Shaping a minibinder for Campylobacter LptA

The target is the lipopolysaccharide transport periplasmic protein LptA from Campylobacter, possibly one domain of it: MLFFSLALVLYAGQIEVSASHFYADEKKGQNVLSGNVIVKHEKDILHSAKLTILTNENRKPTRYIASGKARFDIVLNGKNYKGSGDEFVYIVAQDTYEINGNAYIEELESGKKLFGDKIVVNRKENLYSVTSKQNQPARFVFDLEEK

The starting binder is a 94-residue miniprotein: MVEELVELIREELDKDPRLKFEVDGTIRRDPEGRPYLYVLVILYQQEGMTSEDYEEAVDRIRAVARRFFAETGVPLRIRVEVLLPANSTLTIRQ

A model of the two together, with the target as the first chain:
């Protein structure tokens, strides 16, 4: 617990968010955080410029939408991944992360890399998938070296 | 020489007739000016093949690279890219 201490910290289940600015739009059920956003969910950490938290009629979060170039470090089945995308979405009901737009994930232990338009991480099933769409083929990449 | 490494990789990949691939190589230099072999392998995703199938192909390429380095002492780097068709999905299980 150290930095917090920026402007505010918000808890929703096991999710902790810190940011410089906060704006609530009660009519739209939206809570918007901006300025060096850091989101922590269990062992997972995300950084972005902006976070929009959508809530239902009972004011319970349903989606966390990080935008403005998201970068993340996540743990899936004991393995460490890092990555980025234009947008990172946590879908609470499905315990699923979506990385949308210029999506990238790398498994640190093996150096395997996945690039595509959309990456979906199913935390419950310990699997992830990449989808290619439009003009950019998705790529599964391995870098090998001997020296 | 880079041409020999490329041919060894092509020969290894040809053992699996399901694979569609391209292999090209060149000589590059690191920031200190030291030469190394650089090979790009493109594997085109085919219907019915899984991520594990491609990982196995990569393991075969790695074995070729290790043997080549053990015999020659020449530094090398190989990039293997599996390209997915438009509007397709590849799932990786952990």
């Amino acid at each position: 617990m150290l930095f917090f201490s920026l402007a505010l910290v918000l808890y929703a289940g096991q999710i902790e968010v810190s940011a410089s600015h906060f704006y609530a739009d009660e009519k739209k059920g939206q809570n918007v955080l901006s300025g060096n956003v850091i989101v922590k969910h269990e062992k997972d950490i995300l950084h972005s410029a902006k976070l929009t938290i959508l809530t239902n009629e009972n004011r319970k979060p349903t989606r966390y939408i990080a935008s403005g170039k998201a970068r993340f470090d996540i743990v899936l089945n004991g393995k460490n991944y890092k990555g980025s995308g234009d947008e990172f979405v946590y879908i609470v009901a499905q315990d699923t992360y979506e990385i949308n737009g210029n999506a990238y994930i790398e498994e640190l232990e093996s150096g395997k890399k996945l690039f595509g338009d959309k990456i979906v991480v199913n935390r419950k099933e310990n699997l992830y998938s990449v989808t290619s769409k439009q003009n950019q083929p998705a790529r599964f990449v391995f870098d090998l070296e001997e020296k | 020489m880079v041409e020999e490494l490329v041919e060894l990789i092509r020969e290894e990949l040809d053992k699996d007739p399901r694979l569609k691939f391209e292999v090209d190589g060149t000589i590059r230099r690191d920031p200190e000016g030291r030469p190394y072999l650089y090979v790009l392998v493109i594997l085109y995703q085919q219907e019915g093949m899984t991520s594990e199938d491609y990982e196995e192909a990569v393991d075969r390429i790695r074995a070729v690279a290790r043997r080549f380095f053990a015999e020659t002492g020449v530094p090398l780097r190989i990039r293997v890219e599996v390209l997915l068709p438009a509007n397709s999905t590849l799932t990786i299980r952990q």

The site centres on two target strands. The binder's third strand pairs with target Ala138 to Glu146, its fourth pairs with target Tyr128 to Ser132, and its second helix lies over target Phe140, Phe142 and Leu144. All structures and binding outcomes here are computed, not measured. Each round applies swaps to the working design, the best binder so far, and is judged against it.

Round 1 tests p.Val82Phe/p.Leu84Tyr in the third strand, where Val82 rests on target Phe140 and Leu84 on target Ala138. Predicted binding is severely impaired. Backbone pairing survives, but Tyr84 loses side-chain contact with Ala138, and binder Val80 leaves target Phe142. The rings may be too bulky here.

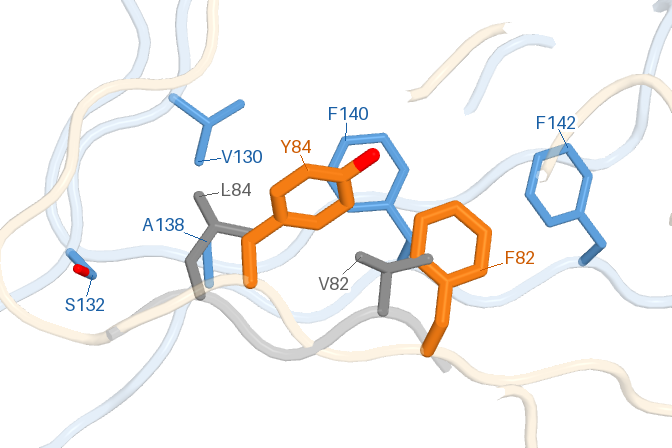
Swaps p.Val82Phe/p.Leu84Tyr near target Ala138 and Phe140, with old side chains gray, new ones orange and target residues blue. Dashes in these pictures mark polar contacts in a single prediction; a bond that most other predictions lack is treated as absent in the text.

Round 2 tests p.Glu55Val/p.Ala65Asn/p.Thr89His. Glu55 forms a salt bridge with target Lys112, Ala65 grazes target Glu146, and Thr89 hydrogen-bonds to target Thr131. Versus the working design, this is predicted to be a far weaker binder. It cannot be placed reliably on the target, so contacts offer no explanation.

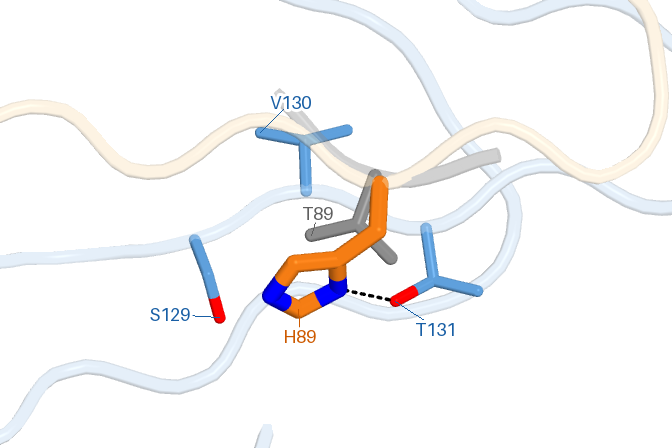
Swap p.Thr89His beside target Ser129, Val130 and Thr131.

Round 3 tests p.Asn87Arg/p.Ile92Phe in the fourth strand. Asn87 bonds through its backbone to target Ser132, while Ile92 nestles among target Leu114, Tyr128 and Phe140. Predicted binding drops. Both replacements keep the same partners, leaving the cause unclear.

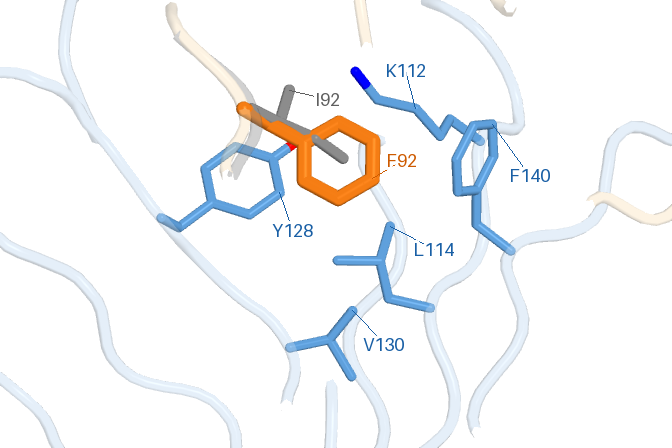
Swap p.Ile92Phe among target Leu114, Tyr128 and Phe140.

Round 4 tests p.Arg62Tyr/p.Leu84Ala. Helix residue Arg62 leans on target Leu144, and Leu84 on target Ala138. The pair yields a binder predicted to grip much less firmly. No dependable bound arrangement emerges. Alanine may leave a gap, but the tyrosine could equally be responsible.

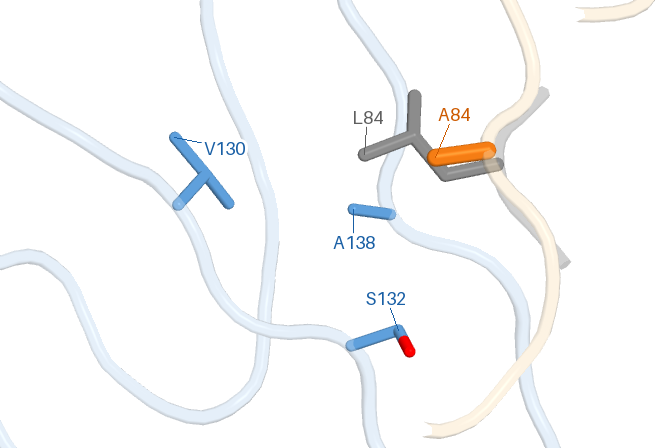
Swap p.Leu84Ala near target Val130, Ser132 and Ala138.

Round 5 tests p.Phe69Trp/p.Leu84Met/p.Ile92Asn. Phe69 lies against target Glu146 and Lys147, Leu84 meets target Ala138, and Ile92 occupies its hydrophobic niche. Per the model, binding moves downward. Trp69 keeps its partners and Met84 adds target Val130, but Asn92 loses target Leu114 and Phe140. A polar amide plausibly suits that niche poorly, though it is not tested alone.

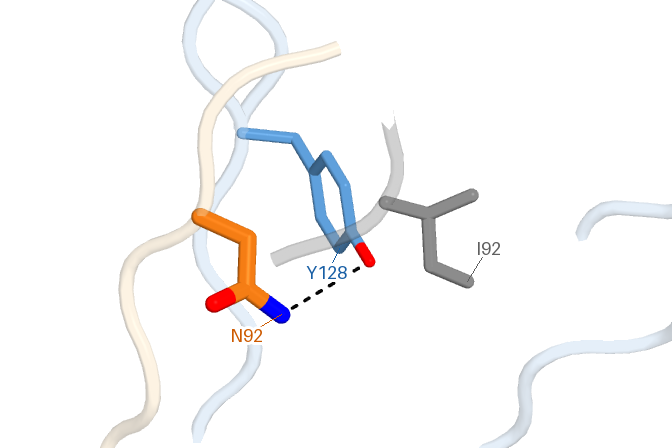
Swap p.Ile92Asn beside target Tyr128, with the old binder laid onto the new pose.

Round 6 tests p.Ala65Pro/p.Glu81Lys. Ala65 sits in the helix, just reaching target Glu146, and Glu81 forms a salt bridge with target Arg139. So edited, the binder is expected to bind less strongly. Lys81 sets a positive charge beside Arg139 and loses contact with target Val141. Repulsion is a likely contributor, and proline may also distort the helix.

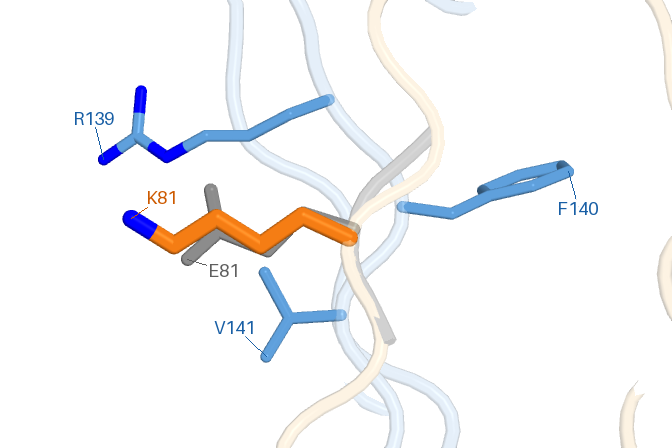
Swap p.Glu81Lys near target Arg139 and Val141.

Round 7 tests p.Glu55Gln/p.Leu76Gln/p.Arg79Tyr. Glu55 pairs with target Lys112, binder Leu76 contacts target Glu146, and Arg79 bridges to target Asp143 while lying near target Arg139. Predicted binding is essentially unchanged, and the swaps are not kept. Both salt bridges go, and Gln76 retains only backbone pairing. However, binder Asp59 takes over Lys112, and Tyr79 lies against target Val141 and Asp143, which may compensate.

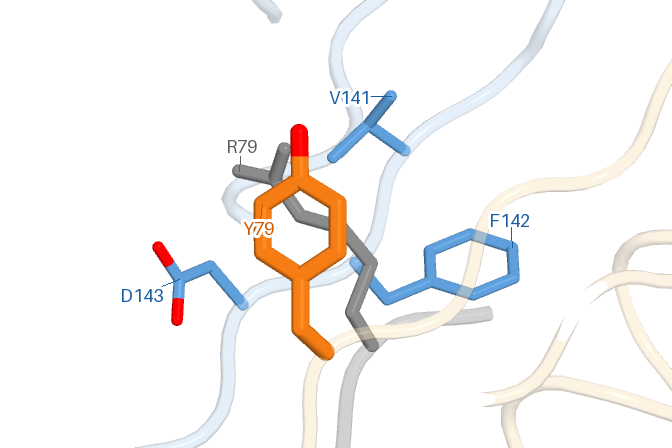
Swap p.Arg79Tyr beside target Val141 and Asp143.

Round 8 tests p.Arg66Val, at a helix residue that forms a salt bridge with target Glu146. The variant is predicted to be about as good a binder as the working design, which stays. Valine hardly reaches Glu146, so the bridge appears to contribute little.

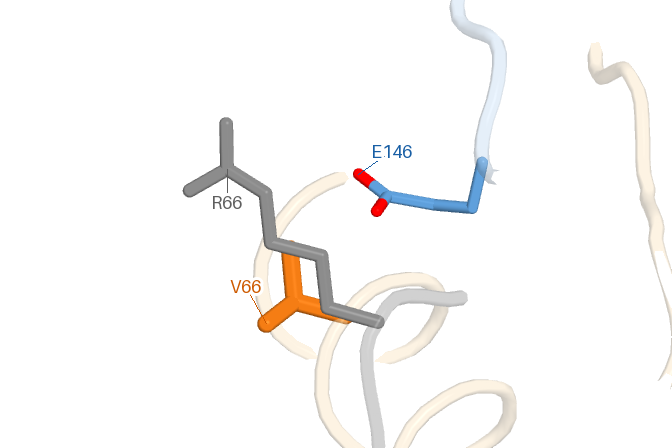
Swap p.Arg66Val opposite target Glu146.

Round 9 tests p.Ala86Pro in the loop between the two pairing strands, where alanine brushes target Ser132 and Gln134. Predicted binding rises, and the swap joins the working design. Pro86 settles against Gln134, and binder Gln94 gains a hydrogen bond to target Tyr128. Proline's ring restricts the backbone and may hold the turn in a shape that fits.

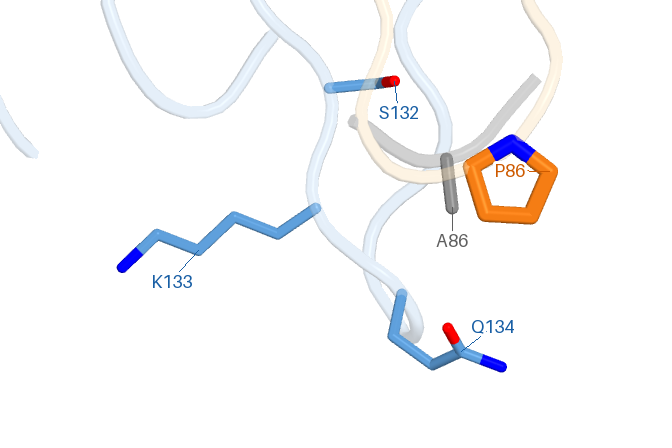
Swap p.Ala86Pro beside target Ser132, Lys133 and Gln134.

Round 10 tests p.Leu83Glu, at a strand residue resting against target Arg139. This yields a binder predicted to grip far less firmly. Despite its opposite charge, Glu83 forms no salt bridge with Arg139 and only skims target Ala138. Leucine's nonpolar contact with the arginine seems to be what matters.

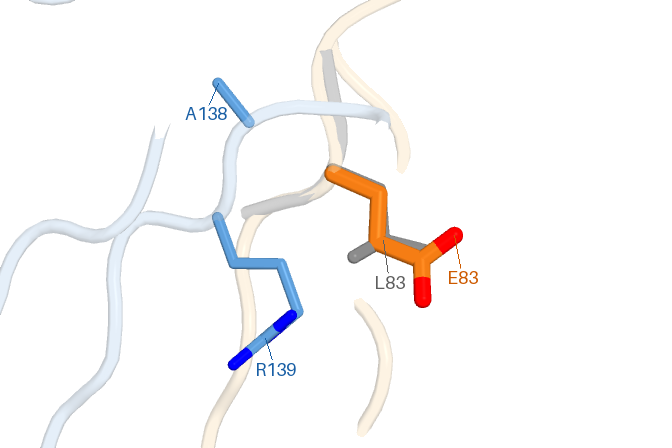
Swap p.Leu83Glu near target Ala138 and Arg139.

Round 11 tests p.Ser51Gln/p.Glu81His/p.Pro86Asp. Ser51 is at the fringe of target Phe140, Glu81 bridges to target Arg139, and Pro86 meets target Gln134. Modelled binding moves downward. Gln51 reaches Phe140, and Asp86 hydrogen-bonds to the backbone of target Asn135, but His81 lacks the salt bridge. Losing that bridge, the proline's rigidity or both may outweigh the gains.

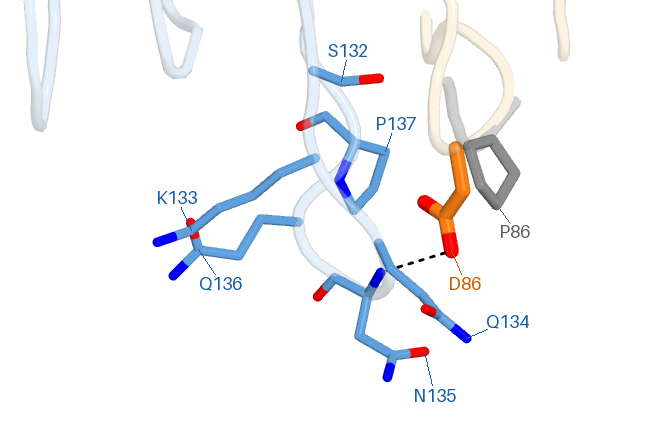
Swap p.Pro86Asp beside target Gln134 and Asn135.

Round 12 tests p.Thr89His alone, at the threonine that hydrogen-bonds to target Thr131. With this swap, the binder is expected to bind less strongly. Histidine makes only glancing contacts, the hydrogen bond disappears, and binder Ile92 slips off target Tyr128. Threonine probably offers both a well-placed hydroxyl and a branched shape suited to strands.

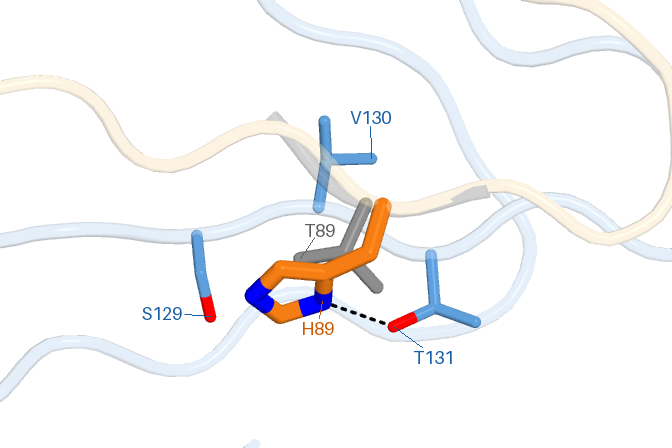
Swap p.Thr89His opposite target Ser129, Val130 and Thr131.

Round 13 tests p.Ile27Val/p.Leu84Ile/p.Asn87Gly. Ile27 has no steady target contact, Leu84 meets target Ala138, and Asn87 bonds to target Ser132. Predicted binding is improved, and all three swaps are carried forward. Ile84 touches target Arg139 as well as Ala138, Gly87 sits lightly by Ser132, and Val27 still makes no steady contact. Isoleucine may steady the strand and glycine ease the turn, but their shares cannot be separated.

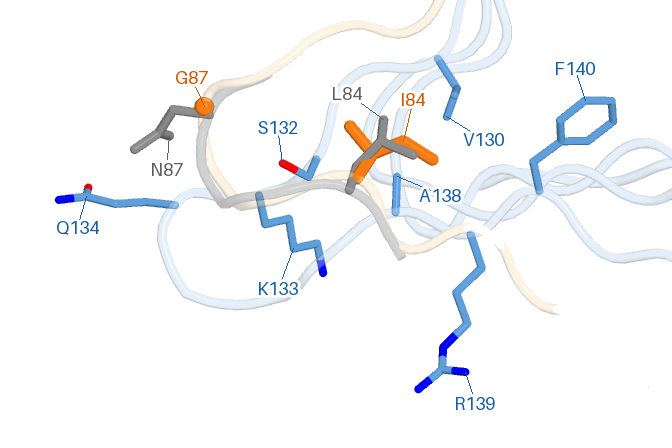
Swaps p.Leu84Ile/p.Asn87Gly near target Ser132, Ala138 and Arg139.

Round 14 tests p.Phe69Lys/p.Ile84Leu/p.Pro86Ala. Phe69 contacts target Glu146 and Lys147, Ile84 contacts target Ala138 and Arg139, and Pro86 now lies along target Gln134 to Gln136. Versus the working design, this is predicted to be a much weaker binder. Lys69 keeps its partners, but Leu84 gives up Arg139 and Ala86 largely leaves the target loop. Losing proline probably contributes, given round 9.

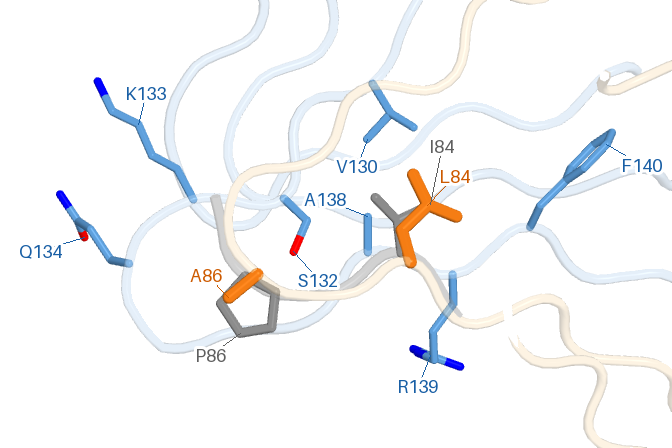
Swaps p.Ile84Leu/p.Pro86Ala near target Gln134, Ala138 and Arg139.

Round 15 tests p.Phe69Trp/p.Gln94Leu. Phe69 lies against target Glu146 and Lys147, while the terminal Gln94 touches target Tyr128 and pairs with the backbone of target Asn126. Predicted binding rises, and both swaps are adopted. Trp69 keeps the same partners, and binder Pro75 reaches Lys147. Leu94 tucks among target Leu76, Tyr81, Leu127 and Tyr128. Filling this hydrophobic patch is a plausible cause, although tryptophan may help too.

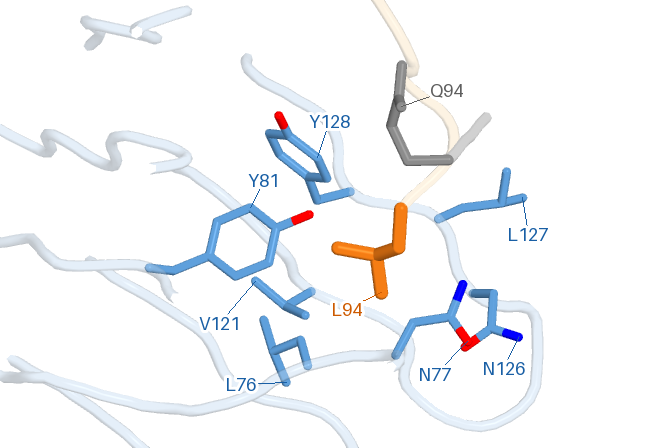
Swap p.Gln94Leu among target Leu76, Tyr81, Leu127 and Tyr128.

Round 16 tests p.Val80Leu, where valine pairs with and rests on target Phe142. This yields a binder predicted to grip about as firmly, and valine stays. Leu80 reaches target Leu144, but binder Val58 loses that contact, suggesting an even trade.

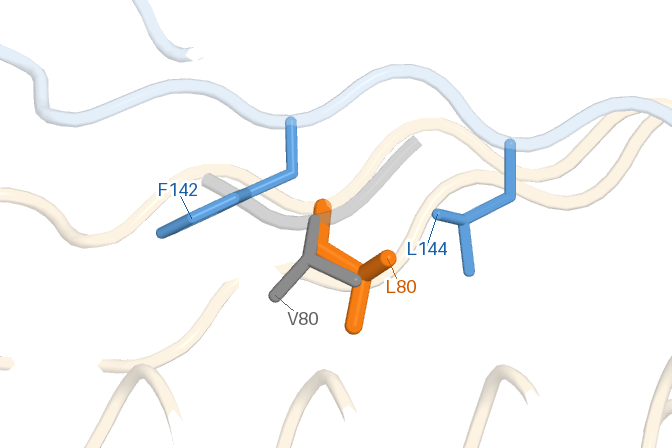
Swap p.Val80Leu beside target Phe142 and Leu144.

Round 17 tests p.Arg79Lys. The arginine bridges to target Asp143, touches target Val141 and lies near target Arg139. Per the model, binding moves neither clearly up nor down, and arginine stays. Lysine keeps the bridge while shedding both the Val141 contact and the nearby like charge, effects that may cancel.

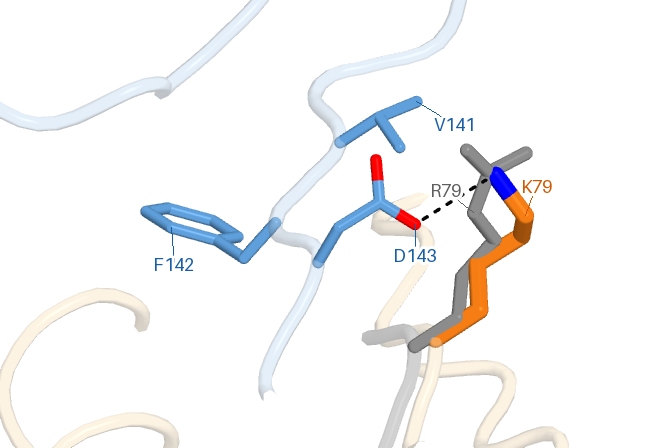
Swap p.Arg79Lys beside target Val141 and Asp143.

The best design carries p.Ile27Val/p.Phe69Trp/p.Leu84Ile/p.Ala86Pro/p.Asn87Gly/p.Gln94Leu and is predicted to bind far better than the start, with a confidently modelled interface: MVEELVELIREELDKDPRLKFEVDGTVRRDPEGRPYLYVLVILYQQEGMTSEDYEEAVDRIRAVARRFWAETGVPLRIRVEVLIPPGSTLTIRL

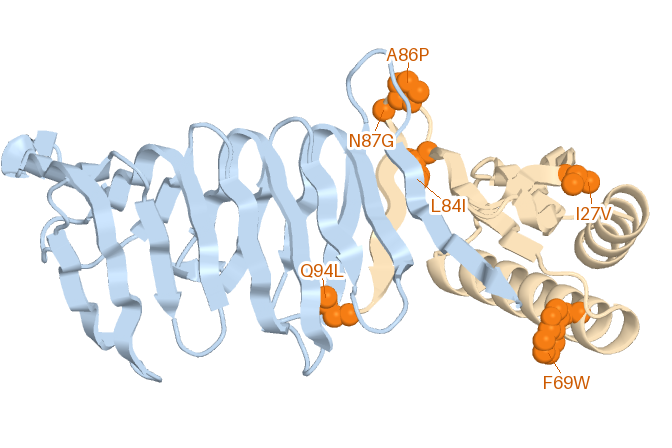
The final complex, with the target pale blue, the binder pale orange and side chains that differ from the start as orange spheres.

Against this target, the predictions favor backbone pairing along both strands, supported by medium-sized nonpolar side chains. Binder Ile78, Val80, Val82, Leu90 and Ile92 cover target Leu144, Phe142, Phe140 and Leu114. Single swaps support leucine at binder position 83, proline at 86 and threonine at 89, although Pro86 is not among the final model's main contacts. Combined swaps point, less certainly, to glutamate at 81 facing target Arg139, isoleucine at 84, glycine at 87, an aromatic ring at 69 and leucine at 94 in the patch around target Tyr81. Binder positions 66, 79 and 80 tolerate the replacements tried.

The predictions argue against glutamate at binder position 83 and histidine at 89. On evidence from combinations, they also discourage aromatic rings at 82, 84 and 92, alanine at 84, asparagine at 92, lysine at 81 and proline within the helix.